# Fitting a helical minibinder to an ABC transporter

A tryptophan lies at the heart of this binding site, flanked by other aromatic rings and bordered by charged side chains. It belongs to the target, an ABC transporter from Bacillales, possibly represented here by one domain.

Target sequence: MIKTDKSLLDIYFDWEDKLDNDEWYFSNSFESITKDMSSEEAFNYIPNVIEMLFKLDDDFLIWETLYFLIELYNIANTTQIHPFLERNWSLLKIHIKKYDDSYATPFKELKRHLRITESTADSTKRVR

Starting minibinder, 87 residues: SEEEREEFLKGLKYAQYKVKERYEYYLKLLKEIGAPEEAFEKVEEVNKKMNEILKKLENGDLEALEKAPEVFDELFDKLYDIYDEAR

Structure prediction before any mutation:
């Protein structure tokens, strides 16, 4: 059972005003969550971010939060797709595609980090 | 219209934020891994190109506006590639 972390939820409350007053608002806020995380803690936090992504309906917030997910993977220092992300991959794609193309770049970076191709395992083995 | 101008300025503000945030993020990552100077030079080149595009947008260049999502996508992807190659 995974509950959305209150520290993460609070980042998005009144975010436009917070960003207007601090151009580094999102990077500082995400860093405050991750600054003391071990690699294991970062990997285990991934479901919280996935659940948050399903709650977002703004293209800029989706862009920010996908990059936060990539940062968690950098801290976790692994290419292993989290089981929660794997189970929800198709639904996540459907959700983020409803919005402007802002998701495209961080989503491509996430797929490259995880070694995911859209439909072929052979292509993955041959592409280096 | 006033509404169209407000949406454009908001979009430009967010584009400027994204460019700066991605540039500084990849500089931080390169420093953390002790990357060679060549990698830093490549990141600076990408940043210069991104800011040239932002300047065109500030000046109302309609071709730049239409192409911006795709061009920024390619440039952000190149930032990732520079870091991925260096690590």
């Amino acid at each position: 059972m995974i509950k959305t972390d209150k520290s993460l939820l609070d980042i998005y409350f009144d975010w436009e005003d917070k960003l207007d007053n601090d151009e580094w608002y999102f990077s500082n806020s995400f860093e405050s969550i991750t600054k003391d995380m071990s690699s294991e803690e970062a990997f285990n936090y991934i479901p919280n971010v996935i659940e948050m992504l399903f709650k977002l309906d703004d293209d800029f917030l989706i862009w920010e939060t996908l990059y936060f997910l990539i940062e968690l993977y950098n801290i976790a220092n692994t290419t292993q797709i989290h089981p929660f992300l794997e189970r929800n991959w198709s639904l996540l794609k459907i959700h983020i595609k409803k919005y402007d193309d802002s998701y495209a770049t961080p989503f491509k970076e996430l797929k490259r980090h995880l070694r995911i191709t859209e439909s072929t395992a052979d292509s993955t083995k041959r592409v280096r | 219209s006033e509404e169209e101008r407000e949406e454009f300025l908001k979009g430009l503000k967010y584009a400027q934020y994204k460019v700066k945030e991605r540039y500084e993020y990849y500089l931080k990552l390169l420093k953390e891994i002790g990357a060679p100077e060549e990698a830093f030079e490549k990141v600076e080149e990408v940043n210069k190109k991104m800011n040239e595009i932002l300047k065109k947008l500030e000046n109302g260049d309609l071709e730049a506006l239409e192409k911006a999502p795709e061009v920024f996508d390619e440039l952000f992807d190149k930032l990732y590639d520079i870091y991925d190659e260096a690590r």

All structures and binding effects here are computed predictions, not experimental measurements. Each mutant is built on and compared with the baseline, the best design so far.

## Helix 1 and the edges of the site

The first mutant changes binder lysine 10 to threonine and lysine 13 to phenylalanine. Lys10 grazes target Glu16, while Lys13 forms a salt bridge with target Asp20. With these substitutions, predicted affinity falls sharply. No reliable binding arrangement emerges, perhaps because two positive charges disappear beside an acidic patch.

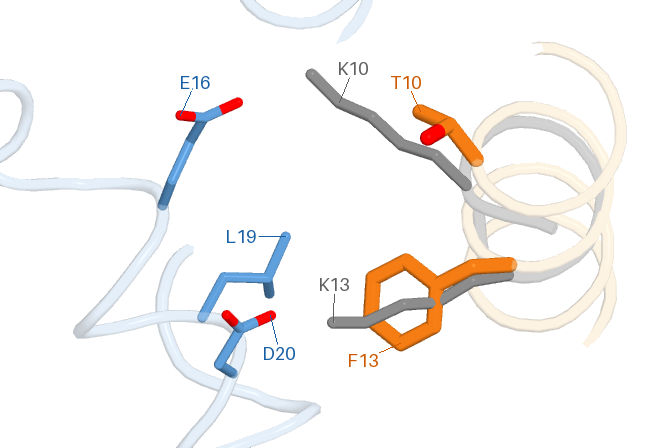
Lysine 10 to threonine and lysine 13 to phenylalanine near target Glu16 and Asp20, with old side chains gray, new ones orange and target residues blue. Throughout, dashed lines are the polar contacts of just the one model drawn; the description keeps to bonds found in a majority of the models.

Binder glutamate 24, which rests against target Trp24, changes to tyrosine. Put simply, the binder is predicted to stick about as before, so the baseline stands. Tyr24 finds no lasting partner, and binder Tyr25 loses its hydrogen bond to target Glu71.

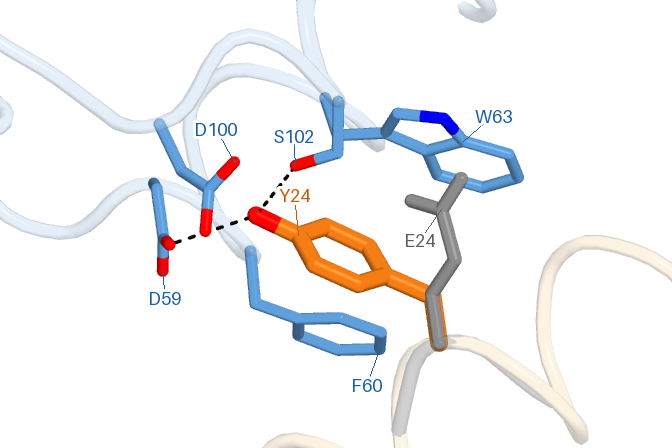
Glutamate 24 to tyrosine, with target Phe60, Trp63 and Ser102.

## Across helices 1 and 3

Glutamate 24 to methionine comes with aspartate 73 to tyrosine. Binder Glu24 touches target Trp24, while Asp73 hydrogen-bonds to target Thr105 and pairs with Lys108. With both substitutions, the modelled binder appears to bind about as tightly, and neither is kept. It docks differently, with Met24 against target Phe60, Trp63 and Tyr103 and Tyr73 unengaged. New packing may offset the lost polar contacts.

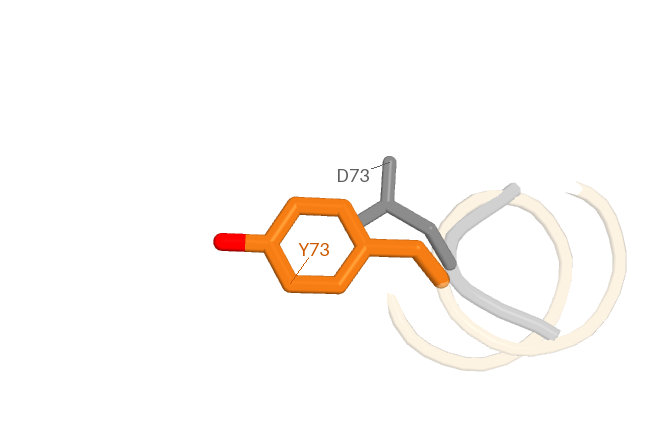
Aspartate 73 to tyrosine, with no target residue near enough to draw.

Next come proline 69 to asparagine and phenylalanine 76 to tyrosine. Binder Pro69 has no regular partner, and Phe76 lies against target Thr105. The pair is worth a look because it improves predicted binding, and it enters the baseline. Asn69 reaches target Arg128 and Tyr76 stays on Thr105, although binder Tyr25 loses its bond to target Glu71. Either substitution could account for the gain.

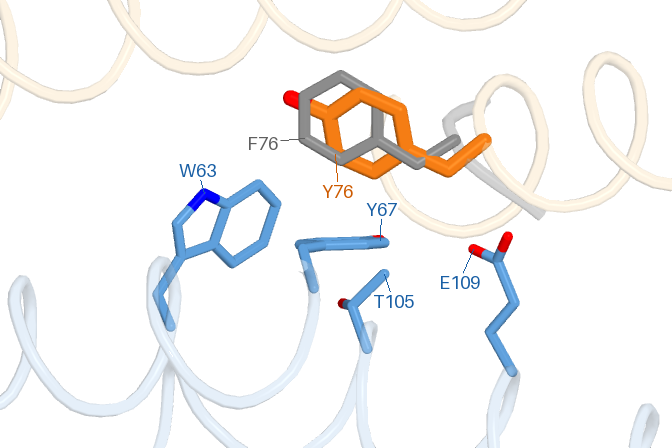
Phenylalanine 76 to tyrosine, with target Trp63, Tyr67, Thr105 and Glu109.

Lysine 20 to leucine and glutamate 24 to isoleucine replace two binder residues touching target Trp24. Lys20 also pairs with target Glu23. With these substitutions, computed affinity drops steeply. The binder's placement becomes uncertain, possibly because hydrocarbon side chains cannot replace that salt bridge.

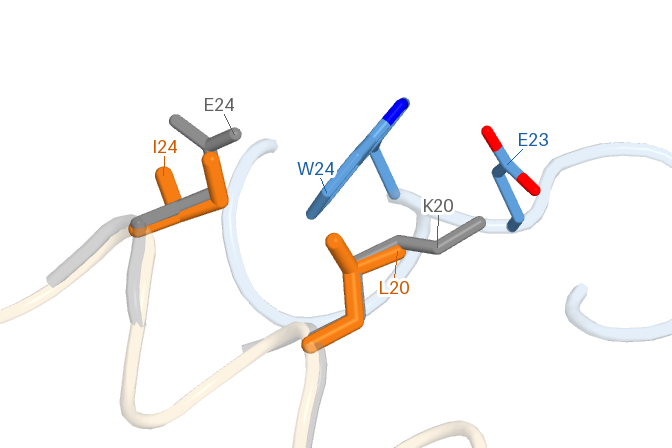
Lysine 20 to leucine and glutamate 24 to isoleucine, beside target Glu23 and Trp24.

Another mutant combines arginine 22 to glutamate with tyrosine 80 to histidine. Binder Arg22 lies against target Trp63 and Tyr67, and Tyr80 against target Glu109 and Arg112. Put simply, this binder is expected to stick far less tightly. No dependable complex emerges. Glutamate probably suits aromatic faces less well than arginine does, though the smaller ring at 80 may contribute.

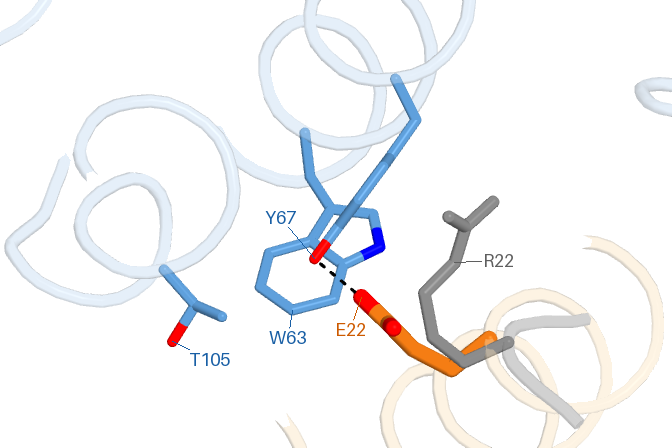
Arginine 22 to glutamate, with target Trp63, Tyr67 and Thr105.

Binder aspartate 77, salt-bridged to target Lys108 and Arg112, changes to glutamate. With the longer acid, the modelled binder appears to bind about as tightly, so aspartate stays. Glu77 gives up Arg112 but both pairs with and leans against Lys108, plausibly an even trade.

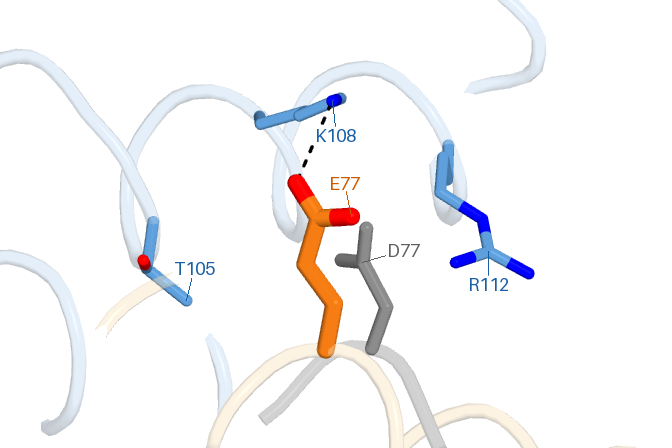
Aspartate 77 to glutamate, with target Thr105, Lys108 and Arg112.

## Helix 1 over the aromatic centre

Arginine 22 to tyrosine and glutamate 24 to phenylalanine put rings where the binder meets target Trp63 and Tyr67, and Trp24, respectively. The pair deserves attention because it severely impairs predicted binding. Neither ring holds a contact, and the binder shifts: its Tyr17 and Lys20 lose contacts with target Glu23, and its Lys18 leaves target Phe60. An aromatic surface apparently does not welcome just any ring.

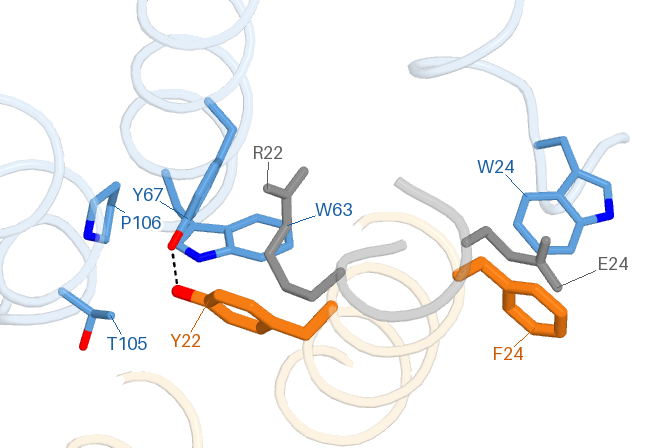
Arginine 22 to tyrosine and glutamate 24 to phenylalanine, with target Trp24, Trp63 and Tyr67.

Lysine 18 to glutamine alters a binder residue that lies on target Phe60 and Trp63 and hydrogen-bonds to Ser102. With glutamine, predicted affinity rises, and this mutant becomes the baseline. Gln18 keeps both ring contacts without the hydrogen bond, while binder Tyr14 gains target Leu19. A slim, neutral side chain may cost less to bury here than a charged one.

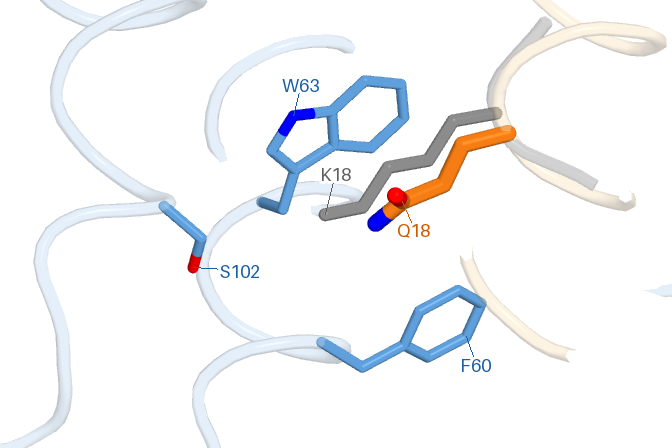
Lysine 18 to glutamine, with target Phe60, Trp63 and Ser102.

Binder glutamate 21, which sits near the like charge of target Glu64, changes to tyrosine. In short, the binder is predicted to stick much less tightly. It has no well-defined placement, suggesting that the ring's bulk outweighs any relief from repulsion.

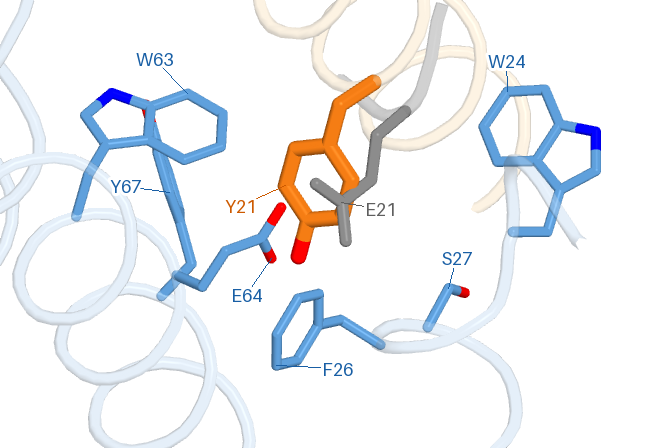
Glutamate 21 to tyrosine, with target Trp24, Ser27 and Glu64.

Binder tyrosine 25, hydrogen-bonded to target Asn74, changes to tryptophan. With this substitution, the modelled binder appears to bind more tightly, and Trp25 joins the baseline. It nestles against target Tyr67 and Ile70 and hydrogen-bonds to Glu71. Elsewhere, binder Glu21 gains target Ser27, while binder Asp77 loses its bridge to target Arg112. The indole probably helps by combining a broad surface with a hydrogen-bond donor.

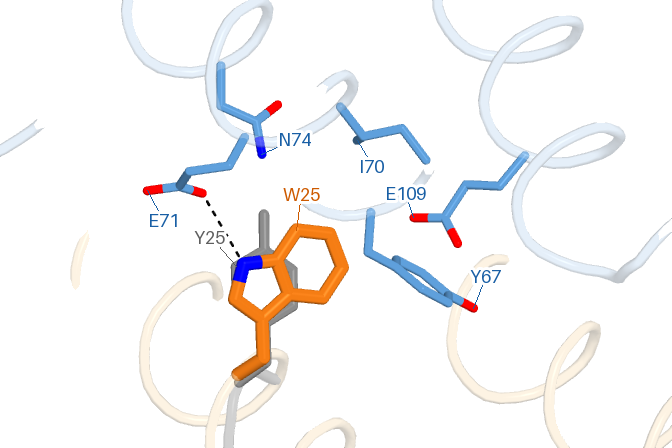
Tyrosine 25 to tryptophan, with target Tyr67, Ile70, Glu71 and Asn74.

## Along the contact face of helix 1

Tyrosine 17 to alanine accompanies arginine 22 to isoleucine. Binder Tyr17 covers target Leu19 and Glu23, while Arg22 meets target Trp63 and Tyr67. The pair is instructive because it greatly weakens predicted binding. The binder cannot be placed with confidence, perhaps because the shorter side chains no longer reach these patches.

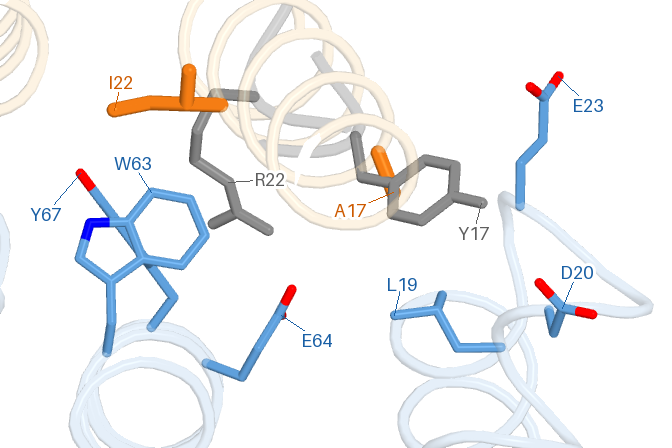
Tyrosine 17 to alanine and arginine 22 to isoleucine, with target Leu19, Glu23, Trp63 and Tyr67.

Now consider glutamate 21 to aspartate with arginine 87 to lysine. Binder Glu21 touches target Ser27 and hydrogen-bonds to its backbone, while Arg87 only brushes target His113. With these substitutions, computed affinity falls a long way. Asp21 loses Ser27 yet remains near target Glu64, and Lys87 holds no contact. The shorter acid is the likelier cause, although the pair does not isolate it.

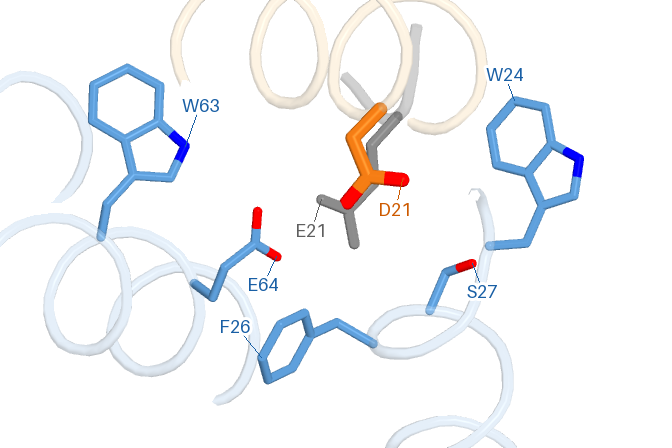
Glutamate 21 to aspartate, with target Ser27 and Glu64.

Tyrosine 14 to glutamate is paired with tryptophan 25 to tyrosine. Binder Tyr14 contacts target Trp15, Leu19 and Phe60 and hydrogen-bonds to Glu16, while Trp25 engages target Tyr67, Ile70 and Glu71. Put simply, the binder is expected to stick far less tightly. No convincing complex forms. Besides undoing the gain at 25, this mutant puts an acid by a hydrophobic patch and Glu16, probably a poor match.

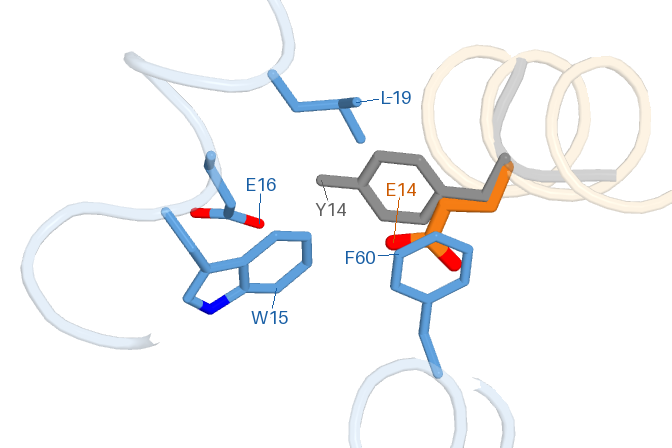
Tyrosine 14 to glutamate, with target Trp15, Glu16, Leu19 and Phe60.

Tyrosine 14 to lysine and tyrosine 17 to arginine replace both binder rings that touch target Leu19. With these substitutions, the modelled binder appears to bind much less tightly. It sits differently, with both new residues salt-bridged to target Asp17. Those charge pairs seem a poor replacement for the aromatic packing.

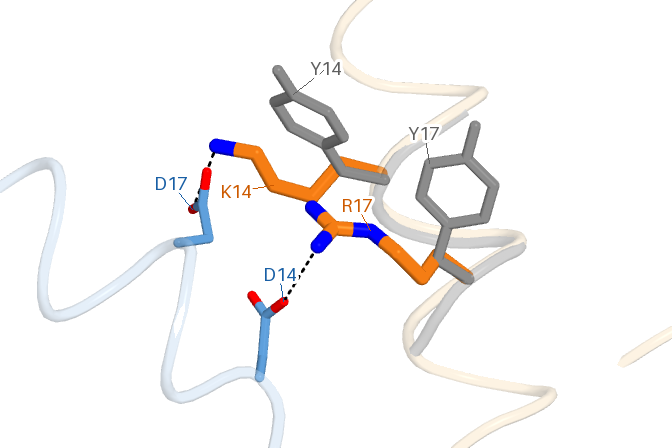
Tyrosine 14 to lysine and tyrosine 17 to arginine, with target Asp14 and Asp17.

Binder glutamine 18, lying against target Phe60 and Trp63, changes to tryptophan. This substitution merits a look because it badly impairs predicted binding. No trustworthy arrangement results, suggesting that a space that accepts lysine or glutamine cannot hold a rigid double ring.

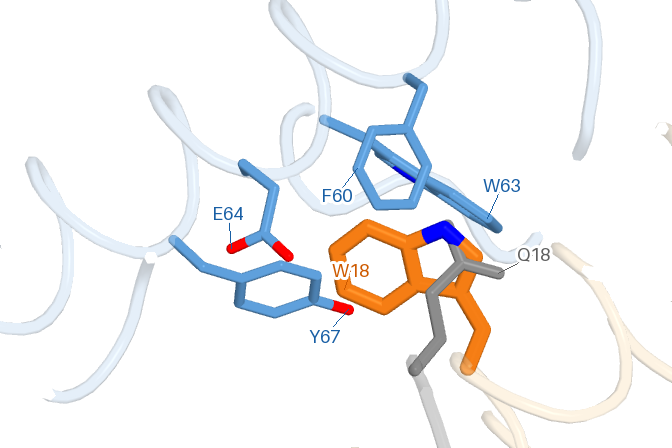
Glutamine 18 to tryptophan, with target Phe60, Trp63, Glu64 and Tyr67.

Binder tryptophan 25, which covers target Tyr67 and Ile70 and bonds to Glu71, changes to phenylalanine. With this substitution, predicted affinity falls sharply. Phe25 merely touches Glu71, and binder Glu21 loses its packing against target Ser27, although binder Asp77 regains target Arg112. Phenylalanine lacks both tryptophan's breadth and the donor that tryptophan and tyrosine share, which likely explains the loss.

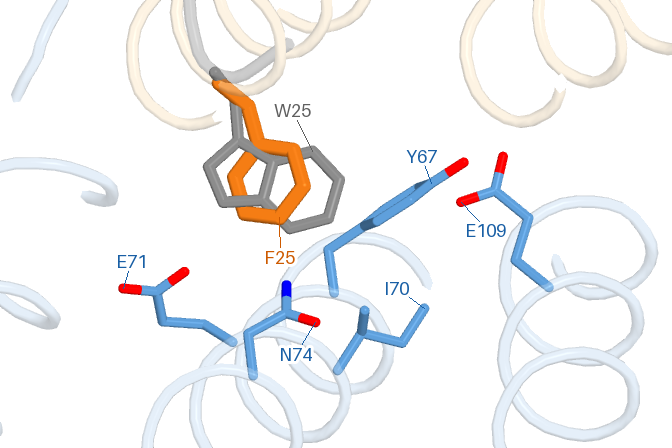
Tryptophan 25 to phenylalanine, with target Tyr67, Ile70 and Glu71.

## The whole interface

The best design carries Gln18, Trp25, Asn69 and Tyr76, and its predicted binding is far better than that of the starting design.

Its sequence: SEEEREEFLKGLKYAQYQVKERYEWYLKLLKEIGAPEEAFEKVEEVNKKMNEILKKLENGDLEALEKANEVFDELYDKLYDIYDEAR

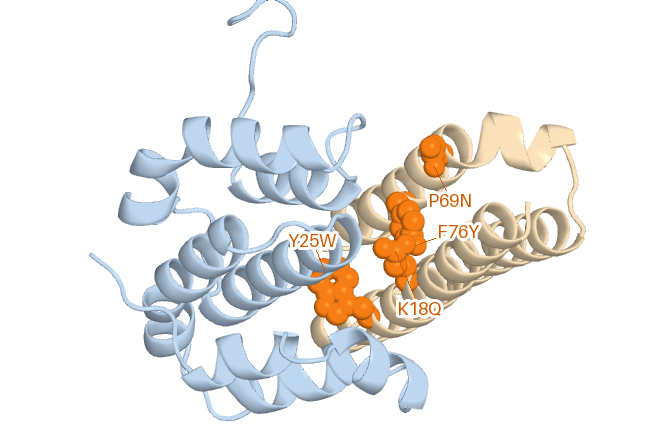
The final complex, with the target pale blue, the binder pale orange and side chains that differ from the start as orange spheres.

The predictions favor a binder whose helix 1 covers the target's aromatic surface. That means tyrosines at 14 and 17 around target Leu19, a slim, neutral glutamine at 18 against target Phe60 and Trp63, and arginine at 22 across target Trp63 and Tyr67. At 25, tryptophan offers both packing and a hydrogen bond to target Glu71. At 21, glutamate reaches target Ser27 despite the like charge nearby.

Around this centre, the favored design matches charges. Binder lysines 10, 13, 20 and 28 meet target acids, and binder aspartates 73, 77 and 81 meet target Lys108 and Arg112. Binder Tyr76 and Tyr80 add packing, though Tyr76 is supported only together with Asn69. Positions 24, 73 and 77 tolerate some change.

The predictions argue against bulky rings at 18 or 21 and against phenylalanine at 25. Less directly, since the evidence comes from paired substitutions, they also discourage shortening Glu21, replacing Arg22, making Lys13 or Lys20 hydrophobic, and trading the tyrosines at 14 and 17 for small or charged side chains.